# Editing a nanobody against a copper-binding helical bundle

The target was a four-helix bundle copper-binding protein from Bacillaceae, possibly one domain of a longer chain.

Target sequence: MAIERDKNIIELCISCKDMCADWLEEHNIKSPLQASNDCEKLMLECYDICSYTITALQRETPFAKEICQLCELICESCGNECTSSDSTQTQKCADLCYEVAESCRIRLF

Starting nanobody (VHH) sequence: EVQLVESGGGLVQAGGSLRLSCVASGITFLKFANAWYRQPPGNERDWVATIFTTSTKYADSVKGRFTVSRDNAKNTLYLQMNSLEPEDTATYYCWDYRNRIWGQGTLVTVSS

The site lay mainly on helices, where the target's acidic Glu72, Glu76, Asp95, Glu99 and Glu102 mingled with Thr83, Gln91, Tyr98 and Arg105, with Phe109 in a neighbouring loop. Residues are numbered sequentially along each chain, without an antibody numbering scheme.

All structures and outcomes here were computed, and none came from an experiment. Each design was made from, and compared with, the best so far, called the parent.

## Design 1: T54Y

The binder's Thr54, in CDR2, lay against target Gln91 and hydrogen-bonded to Asp95. With tyrosine there, predicted affinity was lower. Tyr54 bonded to Gln91 but lost Asp95, and neighbouring Thr53 lost its hold on both. The bulky ring probably displaced the loop from the aspartate.

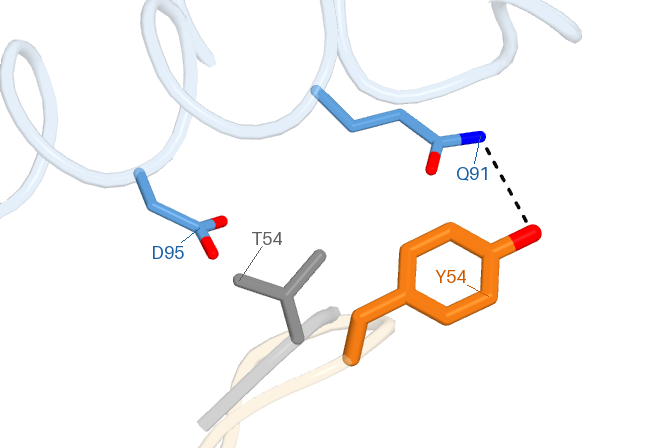
T54Y beside target Gln91 and Asp95, with the old side chain gray, the new one orange and target residues blue. The close-ups each come from a single predicted structure, whose polar contacts are dashed; the description keeps to bonds found in a majority of the models.

## Design 2: T50I and R100L

The binder's Thr50 (CDR2) hydrogen-bonded to target Glu102, while its Arg100 (CDR3) formed salt bridges with Glu72 and Glu76. The design came out behind in the prediction. The nanobody docked differently, with Ile50 on target Leu73 and Leu100 on target Phe63. Losing polar anchors may have released the original pose, though neither edit could be blamed alone.

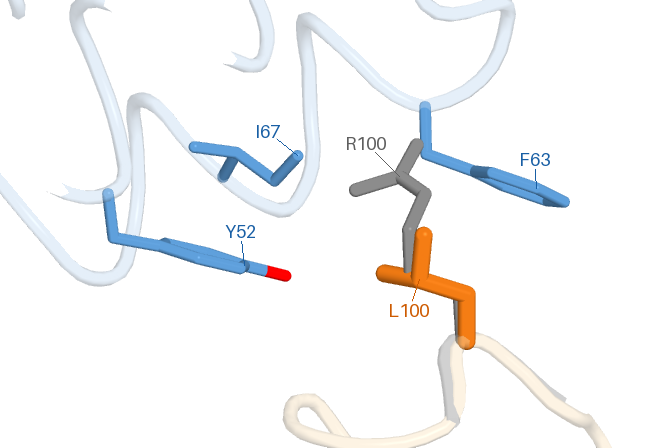
R100L near target Tyr52, Phe63 and Ile67, with the old binder laid onto the new pose.

## Design 3: F52T

Phe52, in the binder's CDR2, rested on target Asp95, Tyr98 and Glu99. On changing it to threonine, computed binding went down sharply, and no reliable pose emerged. A short, polar side chain probably could not cover the tyrosine ring and the nonpolar stems of the adjacent acids.

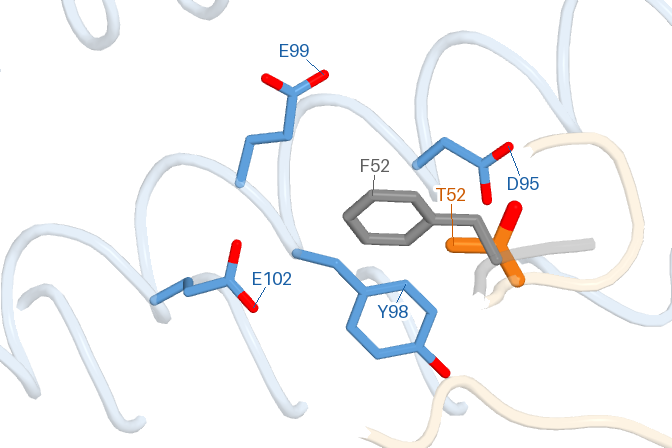
F52T laid onto the parent's pose, with target Asp95, Tyr98, Glu99 and Glu102.

## Design 4: Y97W

The binder's Tyr97, in CDR3, contacted target Glu76 and Tyr98, and hydrogen-bonded to Glu102 and, through its backbone, to Asn80. The tryptophan design was far inferior by the score. It could not be placed with confidence, perhaps because the larger ring crowded the centre of the interface.

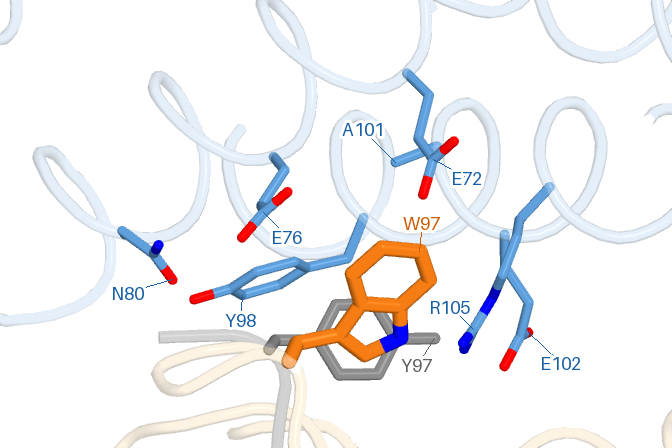
Y97W among target Glu76, Asn80, Tyr98, Glu102 and Arg105.

## Design 5: F32G and F52L

The binder's Phe32 (CDR1) leaned on target Thr83, and its Phe52 covered Asp95, Tyr98 and Glu99. With both replaced, the modelled interface improved, and this design became the parent.

Gly32 only grazed the target, while Leu52 kept the old ring's partners. The binder's Thr53 gained a hydrogen bond to target Asp95, and its Tyr97 gained one to Arg105. Less bulk may have let the loops settle, but this comparison could not divide the credit.

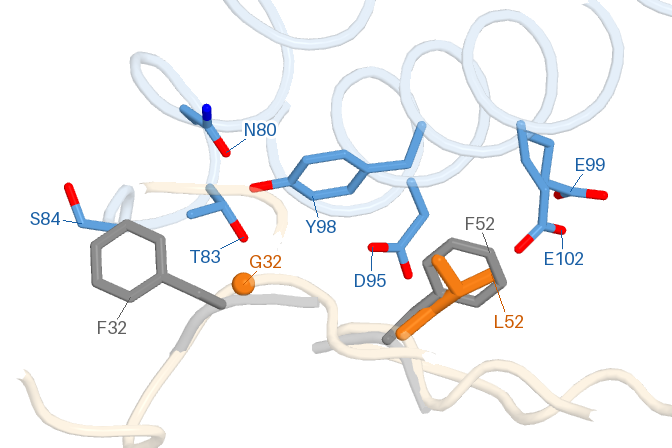
F52L and F32G with target Thr83, Asp95, Tyr98 and Glu99.

## Design 6: L52R

The binder's Leu52 sat on target Tyr98, between Asp95 and Glu99. Predicted affinity was much lower with arginine, and the pose became uncertain. Although the nearby acids might seem to invite a positive charge, this position apparently needed compact nonpolar packing.

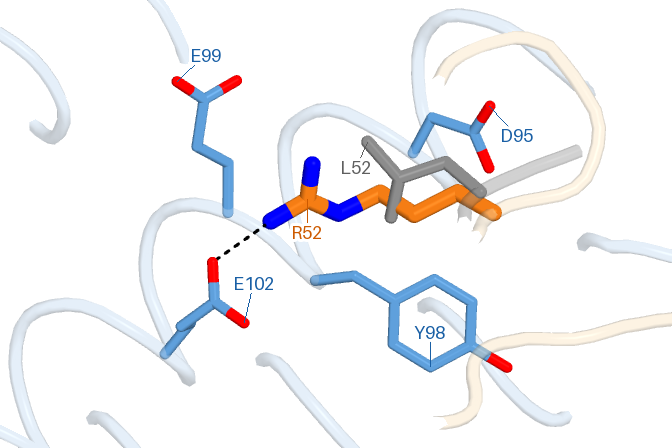
L52R facing target Asp95, Tyr98, Glu99 and Glu102.

## Design 7: L52F

This edit restored the binder's phenylalanine over target Asp95, Tyr98 and Glu99 while keeping Gly32. Computed binding went down. Phe52 touched the same residues as leucine, but the newly gained bonds from Thr53 to target Asp95 and from Tyr97 to target Arg105 disappeared. Leucine therefore contributed in its own right, probably by allowing a closer fit.

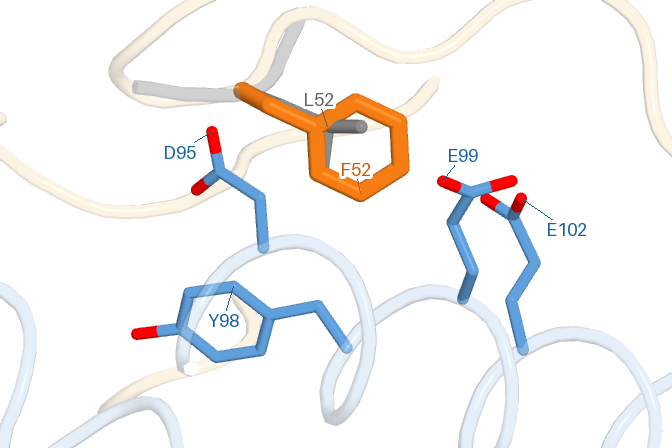
L52F against target Asp95, Tyr98, Glu99 and Glu102.

## Design 8: G32R

The binder's Gly32 made only glancing contact with target Thr83 and Tyr98. With arginine, the modelled interface deteriorated greatly. Arg32 found no lasting partner, the binder's Lys57 lost its salt bridge to target Glu99, and its Tyr97 left Arg105. These distant losses suggested that a long side chain here disturbed how the nanobody sat.

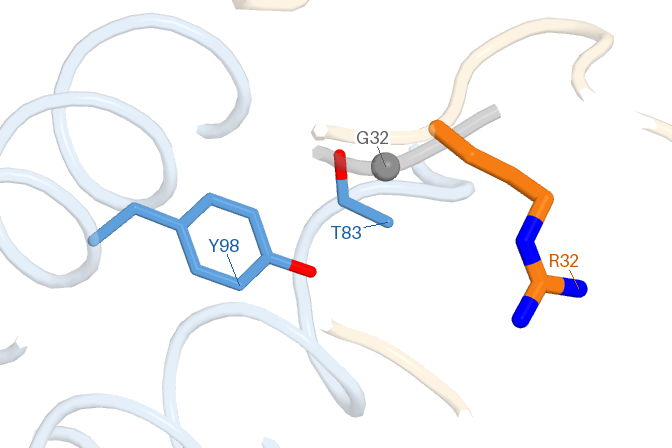
G32R near target Thr83 and Tyr98.

## Design 9: G32L and R98N

The binder's Gly32 brushed target Thr83 and Tyr98, and its Arg98 (CDR3) hydrogen-bonded to the backbone of Asn80. This design was inferior by the score. Leu32 made no stable contact, Asn98 scarcely reached Asn80, and the binder's Thr53 and Tyr97 lost hydrogen bonds. Added bulk in CDR1, shorter reach in CDR3, or both could have been responsible.

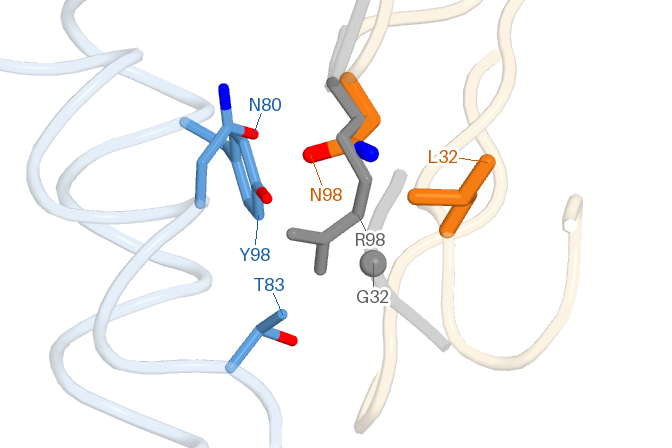
R98N and G32L with target Asn80, Thr83 and Tyr98.

## Design 10: W95Y

Trp95, in the binder's CDR3, hydrogen-bonded to target Glu76 and lay against Arg105. The tyrosine design came out ahead in the prediction and became the parent. Tyr95 both packed against and bonded to each of those residues. Its hydroxyl can donate and accept hydrogen bonds, whereas tryptophan's NH only donates, which probably suited this oppositely charged pair.

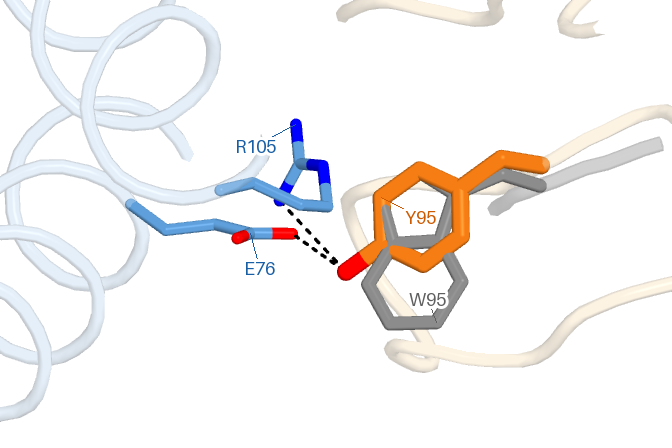
W95Y beside target Glu76 and Arg105.

## Design 11: A33F and T54N

The binder's Ala33 (CDR1) touched target Tyr98, and its Thr54 hydrogen-bonded to Asp95. Computed binding went down steeply, leaving no dependable pose. Phenylalanine may have been too large for the space beside target Tyr98, but the asparagine's effect could not be separated.

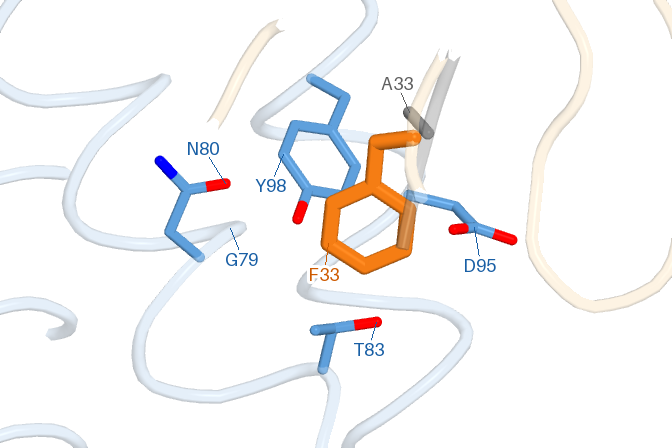
A33F laid onto the parent's pose, with target Asn80, Thr83, Asp95 and Tyr98.

## Design 12: Y97A

The binder's Tyr97 lay against target Glu76, Tyr98 and Arg105, and hydrogen-bonded to Asn80, Glu102 and Arg105. Predicted affinity was higher with alanine, making this the new parent.

Ala97 gave up Glu102 and Arg105 but kept its other packing and the backbone bond to Asn80. The binder's Gly32 gained a backbone bond to target Thr83, and its Thr54 and Arg98 settled on Gln91 and Asn80 respectively, although Thr53 lost a bond to Asp95. Removing the ring probably eased the fit of the surrounding loops.

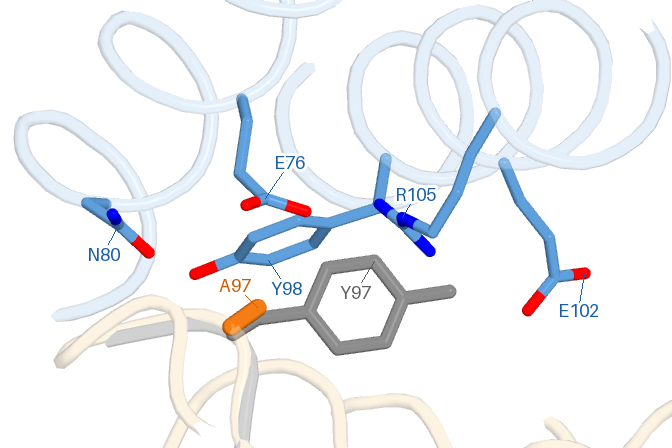
Y97A with target Glu76, Asn80, Tyr98, Glu102 and Arg105.

## Design 13: T54R and A97W

The binder's Thr54 engaged target Gln91 and Asp95, while its Ala97 touched Glu76, Asn80 and Tyr98. The modelled interface deteriorated. Trp97 additionally reached target Ala101, Glu102 and Arg105, but the binder's Arg100 lost its salt bridge to Glu72. Arg54 bonded to target Gln91 yet held Asp95 only through its backbone. Either edit could have cost more than the extra packing returned.

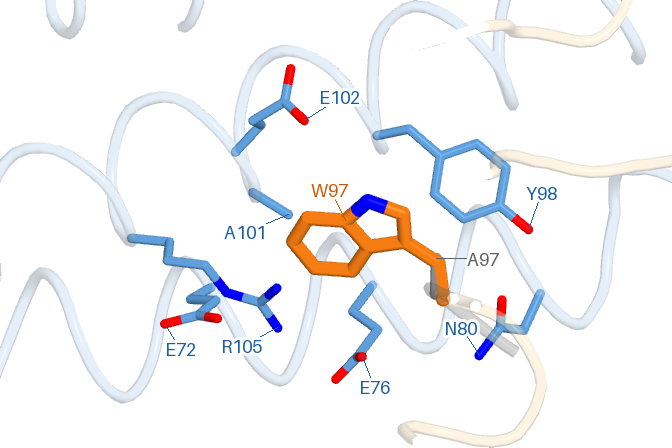
A97W among target Glu72, Glu76, Tyr98, Ala101, Glu102 and Arg105.

## Design 14: T53S

Thr53, in the binder's CDR2, hydrogen-bonded to target Thr83 and Asp95 and touched Gln91. With serine, predicted affinity was about the same, and the parent was kept. Ser53 preserved the bonds but lost the packing on Gln91, suggesting that threonine's methyl group mattered little.

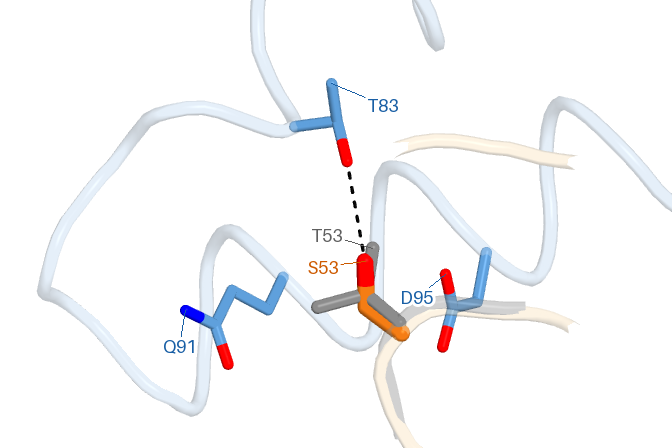
T53S with target Thr83, Gln91 and Asp95.

## Design 15: L52N

The binder's Leu52 spanned target Asp95, Tyr98 and Glu99. Asparagine, similar in shape but polar, came out behind in the prediction. It touched only Asp95, and the bond from the binder's Gly32 to target Thr83 vanished. An amide was probably a poor substitute for hydrocarbon against the tyrosine ring.

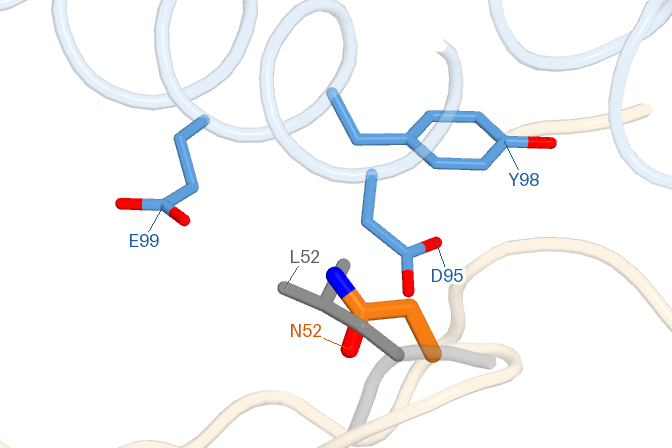
L52N near target Asp95, Tyr98 and Glu99.

## Design 16: R100F

The binder's Arg100 paired with target Glu72 and Glu76 and lay on Leu73. With phenylalanine, computed binding went down. Phe100 merely rested on Glu76, and an uncharged ring apparently could not make up for the salt bridges.

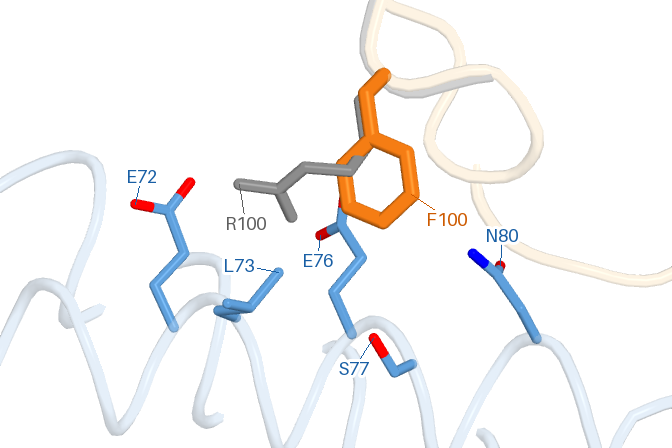
R100F with target Glu72, Leu73 and Glu76.

## The best design

Design 12 was the best overall, carrying F32G, F52L, W95Y and Y97A. Its predicted affinity was far higher than that of the starting nanobody, and its interface was modelled with confidence.

Final sequence: EVQLVESGGGLVQAGGSLRLSCVASGITFLKGANAWYRQPPGNERDWVATILTTSTKYADSVKGRFTVSRDNAKNTLYLQMNSLEPEDTATYYCYDARNRIWGQGTLVTVSS

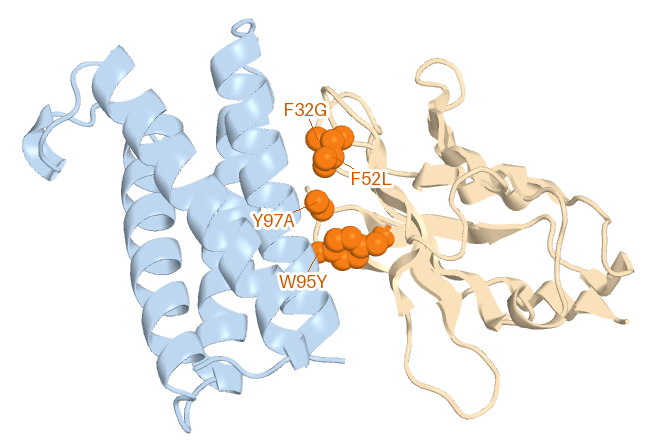
The whole final complex, with the target pale blue, the binder pale orange and side chains changed from the start as orange spheres.

## What this target wants from a binder

The predictions favored a medium-sized hydrophobic residue, leucine, at binder position 52, over target Asp95, Tyr98 and Glu99. Beside it, they favored small hydroxyl residues: threonine or serine at 53 for target Thr83, and threonine at 54 for Asp95. In CDR3, they favored Tyr95 between target Glu76 and Arg105, a small Ala97, and a positive Arg100 against Glu72 and Glu76. Glycine suited binder position 32, next to target Thr83.

The binder's Thr50 and framework Trp47 also held target Glu102, while its Tyr37, Arg45 and Trp102 gathered around Arg105 and Phe109. None of these was edited alone, so their preferences remained open.

The predictions argued against polar or charged side chains at binder position 52, bulk at 32, 54 and 97, and loss of the charge at 100. A residue that touched more of the target was not necessarily preferred, since its effect on its neighbours' fit appeared to matter as well.